Researcher: Which surface of the target does this antibody Fv cover?

Modeller: The target is a Rid family hydrolase from Providencia. The Fv covers a lysine- and arginine-rich loop at the start of the chain and an adjoining helical surface that mixes hydrophobic and charged side chains. All structures and outcomes here are computed, with no measurements behind them.

Researcher: These are the starting sequences.

Target: MKKRWRGGIYEQTVQSLVNIEHVLREAGGDLSHVAVLRIYIKDGANSYEEQRDIAKALKEKFGDTPPASSWIIVTGLSLPEWLIEIEAHAVLD

Binder: VH: EVQLEQSGAELMKPGASVKISCKATGYTFTSYDIEWIKQRPGHSLEWIGEIDADDGDTYYNEKVKGKVTFTADASSNTAYMQLSSLTSEDSAVYYCARAKRSIDYWGQGTTLTVSS VL: DIELTQSPATLSVTPGDSVSLSCRASQSVEIYLHWYQQKSHESPRLLIKYISIRLSGIPSRFSGSGSGTDFTLSINSVETEDFGVYFCQQQYSDTLTFGGGTKLDIK

The predicted pose of the binder on its target:
Amino acid sequence: MKKRWRGGIYEQTVQSLVNIEHVLREAGGDLSHVAVLRIYIKDGANSYEEQRDIAKALKEKFGDTPPASSWIIVTGLSLPEWLIEIEAHAVLD
Amino acid sequence: EVQLEQSGAELMKPGASVKISCKATGYTFTSYDIEWIKQRPGHSLEWIGEIDADDGDTYYNEKVKGKVTFTADASSNTAYMQLSSLTSEDSAVYYCARAKRSIDYWGQGTTLTVSS
Amino acid sequence: DIELTQSPATLSVTPGDSVSLSCRASQSVEIYLHWYQQKSHESPRLLIKYISIRLSGIPSRFSGSGSGTDFTLSINSVETEDFGVYFCQQQYSDTLTFGGGTKLDIK
């Protein structure tokens, strides 16, 4: 399997959403309870193709009507290999 | 509309070689890898390897090194797998499948029977 | 090679039952775990990629969950078209591997 299918912004987006889903499930919820997303993208990892990859992962996880989101370009993230971080705010029953 | 059409069933003798084709339609052939997978009756699926349809780079499962050769012809949208020095262990259904981030579409399979 | 162990080997159910199919990896595969369905005399079909992402056209009664080494495919209210064999597959390592499969049979 080629390295380009590992660790790119699509895969990091999927990993972030899987982590959020896991936390929500432990609290008795799921991704449908997410009200808003904040998406932090490392500068240099925000090309048109990369933004399409983020959007693809969001649509795949949330369906046709993903929650409202803010997309914020930052100079860097906590680790140099991180291209994206996603913060979710959810309302549980 | 994505289709991978494989060549027909083969009946071969031990020691022979065979070449299985996989013709792609309904997508941009050079944008995806082609994976090859073996399925013997009563066994799980076994990954043979892959070819990059764009640059021709190949990656083989260690278990099949020296037995299998992949090629791809972008002008005909066709990938090929050649098996050499056939034995009864090579009797199986062989699939081609396309992959970009995951294996998503499979050919119909080609049954290979190797008998003395 | 990363070994994937599926259980049970066979699961006999009546349409309308809900089931869970297990896949366990010999080491962490992170998110690189996919599920396939193979009906009798057909090629495999990708159902779920990256643990829990359903492919377009896959009914919502199919769901995937898990993390790292322990993964589950759930089918809520099995329908007659769901009978067949289900495989998990990892692509974390350079050598792709499949589980042994779980056969879902009519009772």

How do they meet?

Modeller: Numbering runs sequentially along each chain, with H: and L: marking the binder's heavy and light chains and target residues left unprefixed. H:D33 and H:D52 pair with K2, H:R101 lies against W5 and Y10, and L:I31, L:Y50 and L:I53 surround V14. This is our first baseline, and edits carry forward only when a mutant beats the baseline.

Researcher: Would H:Y59S/L:K49H/L:Y92W tighten or loosen the grip on the target?

Modeller: Loosen it, by prediction. L:K49 forms a salt bridge with E60, whereas histidine only grazes Y10 and E60. L:W92 adds packing on R6, but L:I31 loses V18, and H:59 stays peripheral. The losses may outweigh the gains.

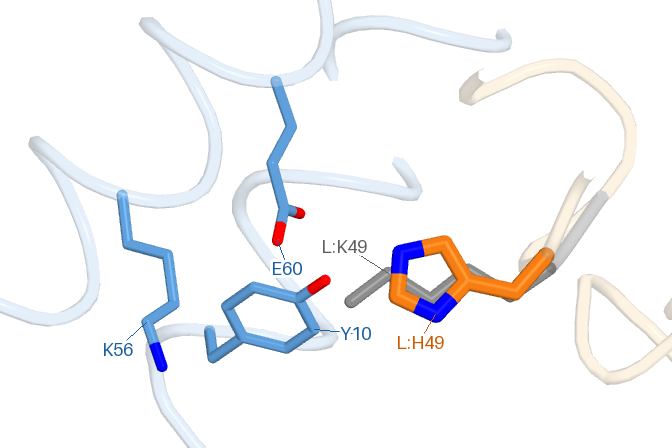
L:K49H near Y10, K56 and E60, with the old side chain gray, the new one orange and target residues blue. These views use one predicted model apiece and draw its polar contacts as dashes; some don't hold up in repeat predictions, and the text doesn't count them.

Researcher: Would you expect H:D52E/L:E30G/L:Y32F/L:Y50L to help the binder engage?

Modeller: No, it is expected to hinder engagement. H:E52 loses the aspartate's bridge to K2, and L:F32 lacks the hydroxyl that bonds to the G7 backbone. L:L50 still covers Y10 and V14, and L:30 contributes little either way, so the lost polar contacts are plausible causes.

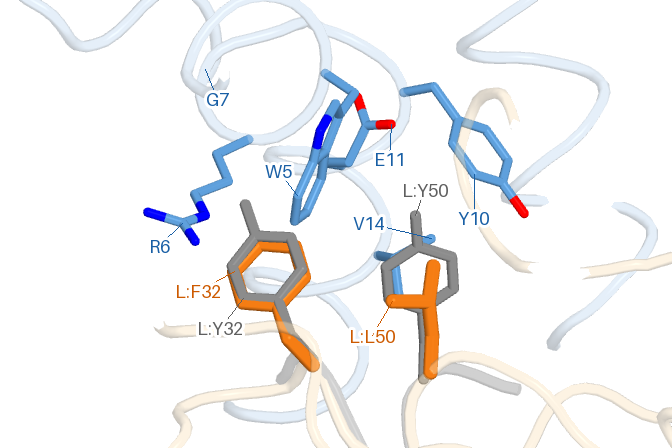
L:Y32F/L:Y50L beside R6, G7, Y10, E11 and V14.

Researcher: If H:D52E/L:Y32R/L:S52D were built, would it beat the baseline?

Modeller: Most likely, by a large predicted margin, and it becomes the baseline. L:R32 trades the G7 hydrogen bond for a salt bridge with E11, H:E52 pairs with R4 instead of K2, and L:D52 turns a hydrogen bond to K61 into a salt bridge. H:E50 also picks up K2, and H:D54 picks up R4. Together these pairings appear to outweigh having L:R32 near R6 and L:D52 near E21, both like charges.

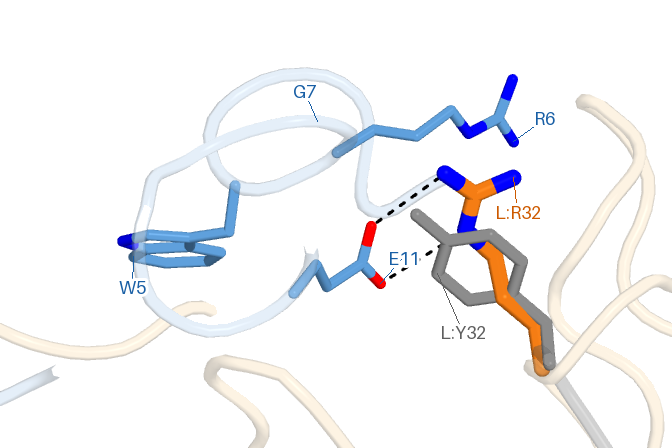
L:Y32R among W5, R6, G7 and E11.

Researcher: Give a verdict on H:D33T/L:I53R: tighter, looser or the same?

Modeller: Far looser in the prediction, with no reliable placement on the target. In the baseline, H:D33 bridges to R4 and L:I53 rests against V14, E60 and K61. Removing an acid and putting a charge beside V14 could each hurt.

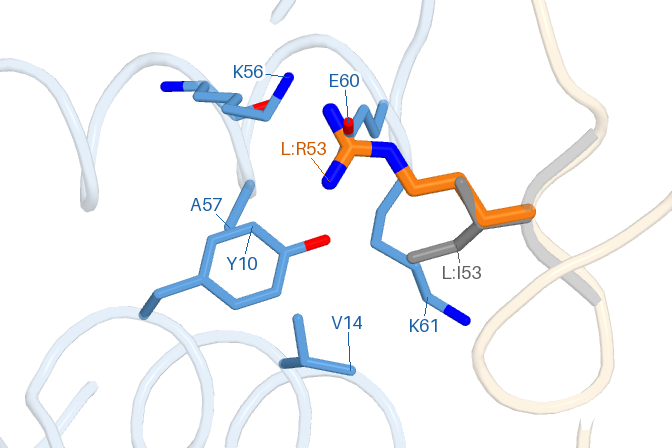
L:I53R overlaid on the baseline pose near V14, E60 and K61.

Researcher: Does H:Y59L/L:Y92R strengthen or weaken the hold?

Modeller: It is predicted to weaken it greatly, leaving no dependable pose. H:Y59 only brushes M1, and L:Y92 makes a backbone hydrogen bond to R6, so the old contacts explain little. Another arginine might be repelled by this basic loop.

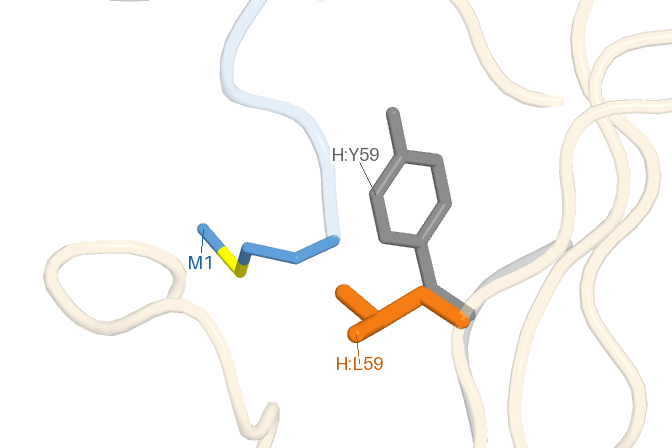
H:Y59L beside M1, overlaid on the baseline pose.

Researcher: Should H:E52D/H:D54A/L:R32Y/L:D52S help engagement?

Modeller: No, modelled engagement is poorer. This amounts to the starting design plus H:D54A. The edited positions give up bridges to R4, E11 and K61. The G7 hydrogen bond returns and H:R101 regains E11, apparently without making up the difference.

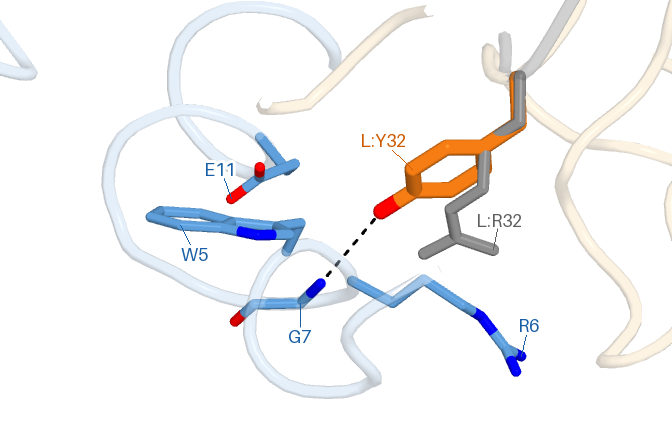
L:R32Y with W5, R6, G7 and E11.

Researcher: Would H:D54N/L:Y50D/L:D94R outperform the baseline?

Modeller: Probably not; it is predicted to fall far short, with no trustworthy pose. The edits remove the acids paired with K3, R4 and R6. They also replace L:Y50, which covers Y10 and V14 and hydrogen-bonds to E11, with an acid that E11 could repel.

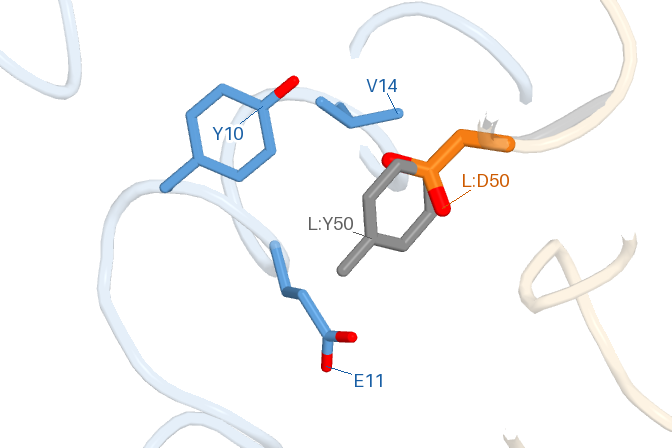
L:Y50D overlaid on the baseline pose beside Y10, E11 and V14.

Researcher: Tighter, looser or unchanged for H:R101V/L:I31W?

Modeller: Much looser, as computed, and its placement is uncertain. Valine cannot reproduce the H:R101 bridge to D53 and may not reach Y10. Tryptophan may be too bulky where L:I31 fits against V14, Q15 and V18.

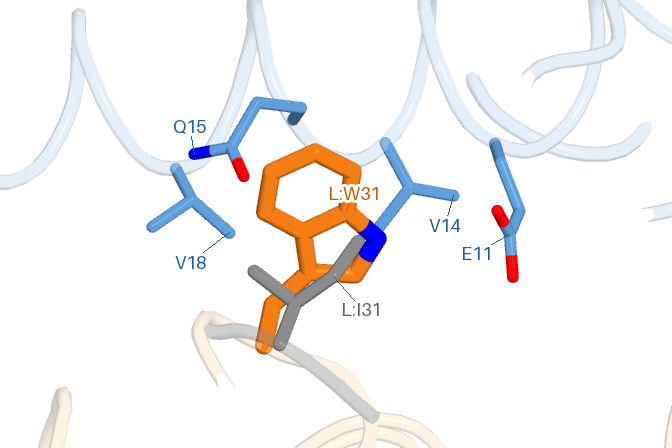
L:I31W overlaid on the baseline pose near V14, Q15 and V18.

Researcher: Would L:I53K/L:L96F firm up or slacken the grip?

Modeller: Slacken it sharply, by prediction, with no convincing bound arrangement. Lysine might seem suited to E60, but L:I53 also touches V14 and K61, less welcoming neighbours for a positive charge. Phenylalanine could meanwhile crowd the contact between L:L96 and M1.

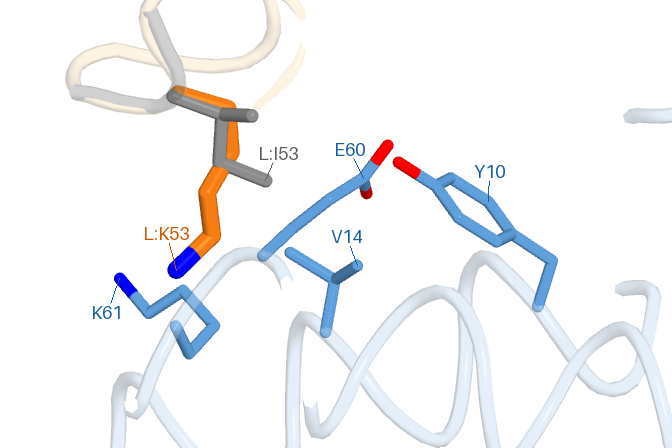
L:I53K overlaid on the baseline pose with Y10, V14, E60 and K61.

Researcher: Do you expect H:A99D/H:K100Y/L:Q91H/L:Y92H to help?

Modeller: Yes, it is predicted to help, and all four edits join the baseline. Where alanine hardly reaches the target, H:D99 bridges to K3, as now do H:D33, H:E35 and H:E50. In exchange, H:E50 releases K2 and L:D94 releases K3. H:Y100 keeps the W5 contact. L:H91 swaps packing on K2 for a hydrogen bond to E11 and a backbone bond to R6, while L:H92 loses its R6 bond. The acidic cluster around K3 is a plausible source of the gain, though no edit is isolated.

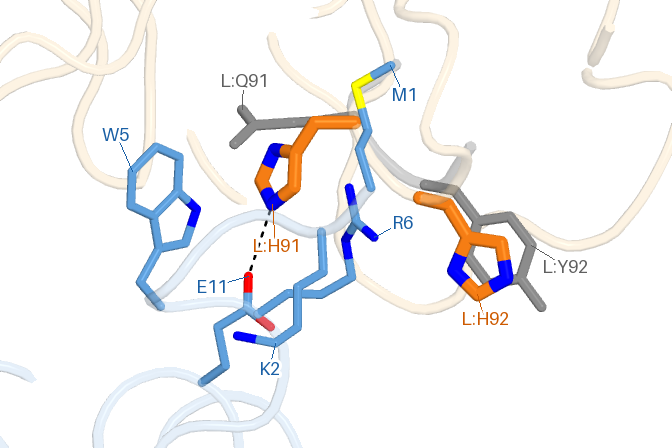
L:Q91H/L:Y92H near K2, W5, R6 and E11.

Researcher: Once built, would L:E30N/L:R32T/L:H91M/L:H92D bind better than that?

Modeller: Probably not; predicted binding is far weaker. L:T32 loses the arginine's packing and E11 bridge, and L:M91 keeps the R6 backbone bond but drops E11. L:N30 remains marginal. L:D92 bonds to R6 and H:R101 picks up E11, which seems insufficient to replace the light chain's hold there.

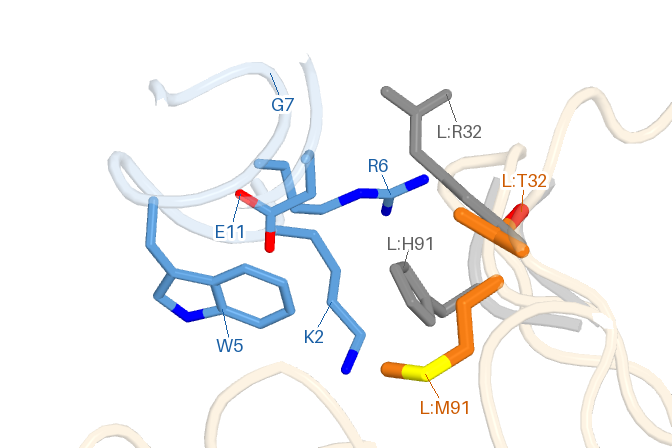
L:R32T/L:H91M around W5, R6, G7 and E11.

Researcher: What is the verdict on H:Y100F/L:Y50W/L:D94W?

Modeller: Far looser, as modelled, without a reliable pose. L:D94 pairs with R6 and bonds to the M1 backbone, roles that suit a small acid. Tryptophan at L:50 removes the hydroxyl available to E11. H:Y100F, against W5, looks milder, but the effects cannot be separated.

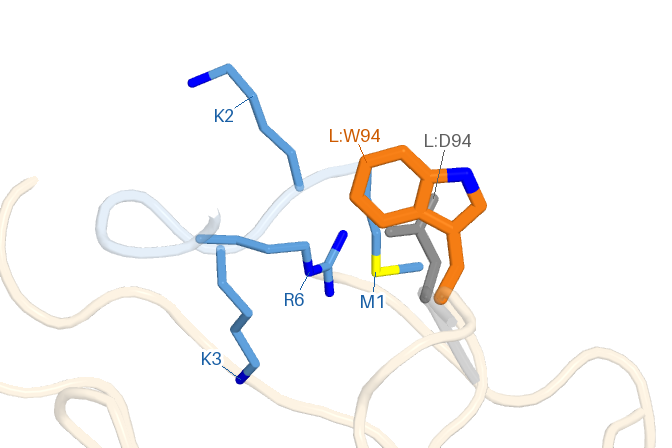
L:D94W overlaid on the baseline pose by M1, K2, K3 and R6.

Researcher: Would L:I31D/L:R32Y tighten or loosen the hold?

Modeller: Loosen it greatly, the prediction says, and no clear pose emerges. L:R32Y removes an E11 bridge, while L:I31D puts a charge against V14 and V18. Earlier designs dock with L:Y32, which casts suspicion on the aspartate.

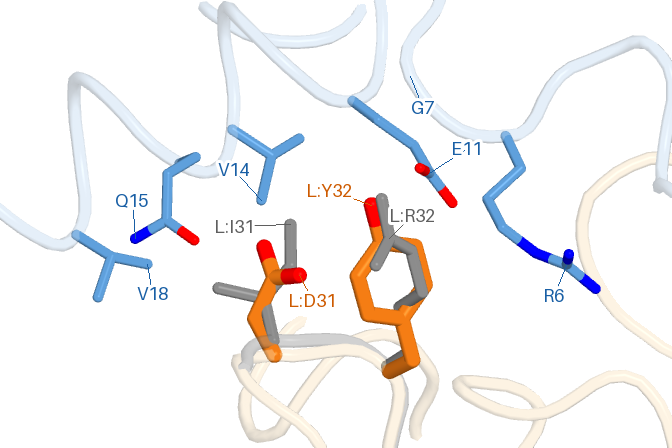
L:I31D/L:R32Y overlaid on the baseline pose near R6, E11, V14 and V18.

Researcher: Is H:Y59F/L:I31R/L:R32N likely to aid engagement?

Modeller: No, it is expected to hinder it severely, leaving the placement unresolved. Asparagine cannot keep the E11 salt bridge, and a long, charged arginine probably suits V14 and V18 poorly. H:Y59F removes only a hydroxyl from the ring touching M1.

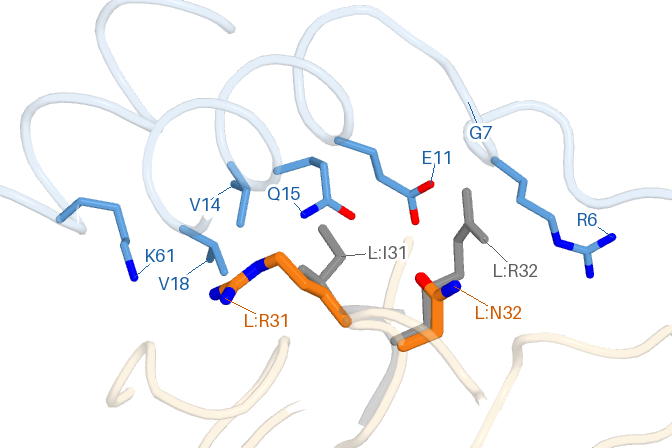
L:I31R/L:R32N overlaid on the baseline pose with R6, E11, V14 and V18.

Researcher: Would L:I31V/L:D52G beat the baseline?

Modeller: Most likely, yes; predicted binding improves, and both edits carry forward. The smaller L:V31 retains V14, Q15 and V18. L:G52 gives up the K61 bridge but also removes an acid from beside E21, and H:D54 loses its R4 bridge. Less repulsion or an easier fit may help, but the contacts alone do not explain the gain.

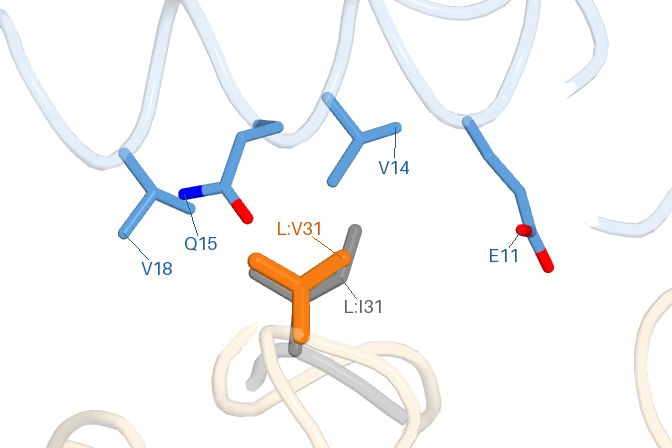
L:I31V against E11, V14, Q15 and V18.

Researcher: Your call on L:R32H/L:I53E/L:S93G/L:T95D: tighter, looser or the same?

Modeller: Much looser by prediction, with no credible pose. Histidine is shorter than arginine and mostly neutral, so the E11 bridge probably goes. L:E53 brings an acid to the isoleucine's place beside V14 and E60. L:S93 makes a backbone bond to R6 and L:T95 has no stable contact, so those edits are harder to read.

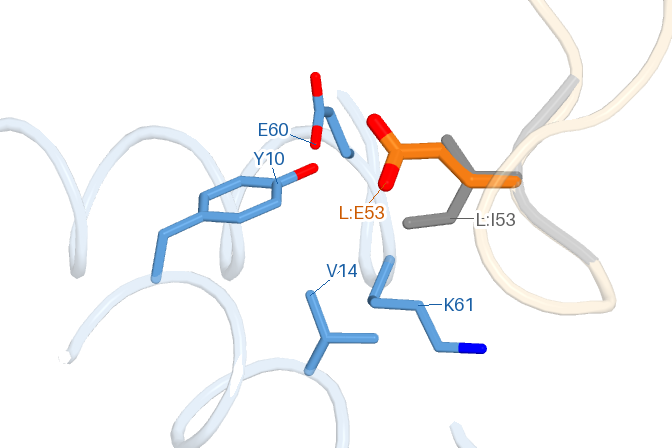
L:I53E overlaid on the baseline pose beside Y10, V14, E60 and K61.

Researcher: Does H:D99Y/L:R32T/L:D94I strengthen or weaken the grip?

Modeller: It weakens the modelled grip greatly, and the pose shifts. These positions lose their bridges to K3, E11 and R6 respectively, and H:E35 and H:E50 also let go of K3. H:Y99, H:E50 and L:I94 find R4, and L:I94 touches W5, but those contacts seem a poor substitute.

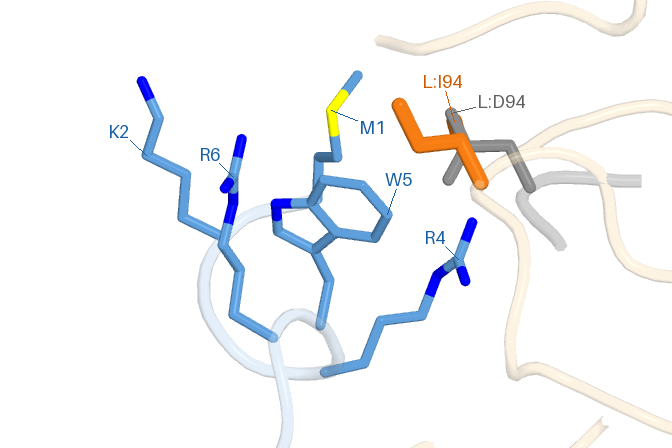
L:D94I among M1, K2, R4, W5 and R6.

Researcher: Would you expect L:Y50A/L:I53T to improve engagement?

Modeller: No, a large loss is predicted, with no dependable placement. Alanine removes the ring lying against Y10 and V14, along with its hydrogen bond to E11. Threonine offers V14, E60 and K61 less nonpolar surface than isoleucine. Together they probably leave the helical patch poorly covered.

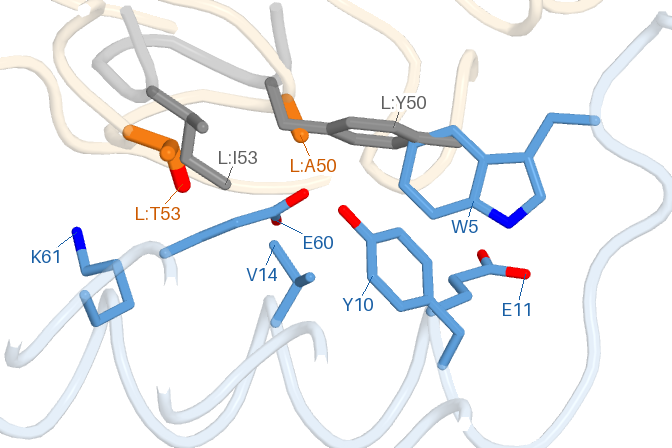
L:Y50A/L:I53T overlaid on the baseline pose near Y10, E11, V14, E60 and K61.

Researcher: Which design comes out best overall?

Modeller: The one carrying H:D52E/H:A99D/H:K100Y/L:I31V/L:Y32R/L:S52G/L:Q91H/L:Y92H. It is predicted to bind far better than the start, with a confidently modelled interface.

Its sequence: VH: EVQLEQSGAELMKPGASVKISCKATGYTFTSYDIEWIKQRPGHSLEWIGEIEADDGDTYYNEKVKGKVTFTADASSNTAYMQLSSLTSEDSAVYYCARDYRSIDYWGQGTTLTVSS VL: DIELTQSPATLSVTPGDSVSLSCRASQSVEVRLHWYQQKSHESPRLLIKYIGIRLSGIPSRFSGSGSGTDFTLSINSVETEDFGVYFCQQHHSDTLTFGGGTKLDIK

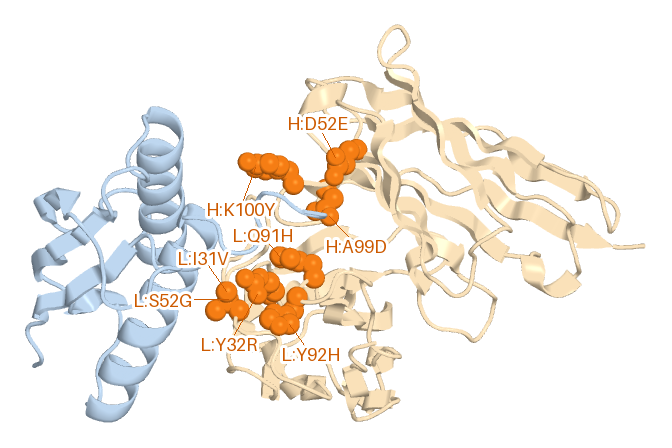
The whole final complex, with the target pale blue, the binder pale orange and side chains that differ from the start as orange spheres.

Researcher: So what does this target want from a binder?

Modeller: The predictions favor acids facing the basic loop: H:D33, H:E35, H:E50 and H:D99 around K3, and L:D94 beside R6. They favor arginine at L:32 to pair with E11, supported by hydrogen bonds from L:Y50 and L:H91. H:Y100 and H:R101 cover W5, while H:R101 and L:K49 supply positive partners for D53 and E60. Around V14, the preferred set is a compact aliphatic residue at L:31, tyrosine at L:50 and isoleucine at L:53.

Because the edits come in groups, each preference is an inference. The predictions argue against charge or great bulk at L:31, charged or polar replacements at L:53, and giving up L:R32, L:Y50 or L:D94. They favor matching the target's charges while keeping its hydrophobic patch covered.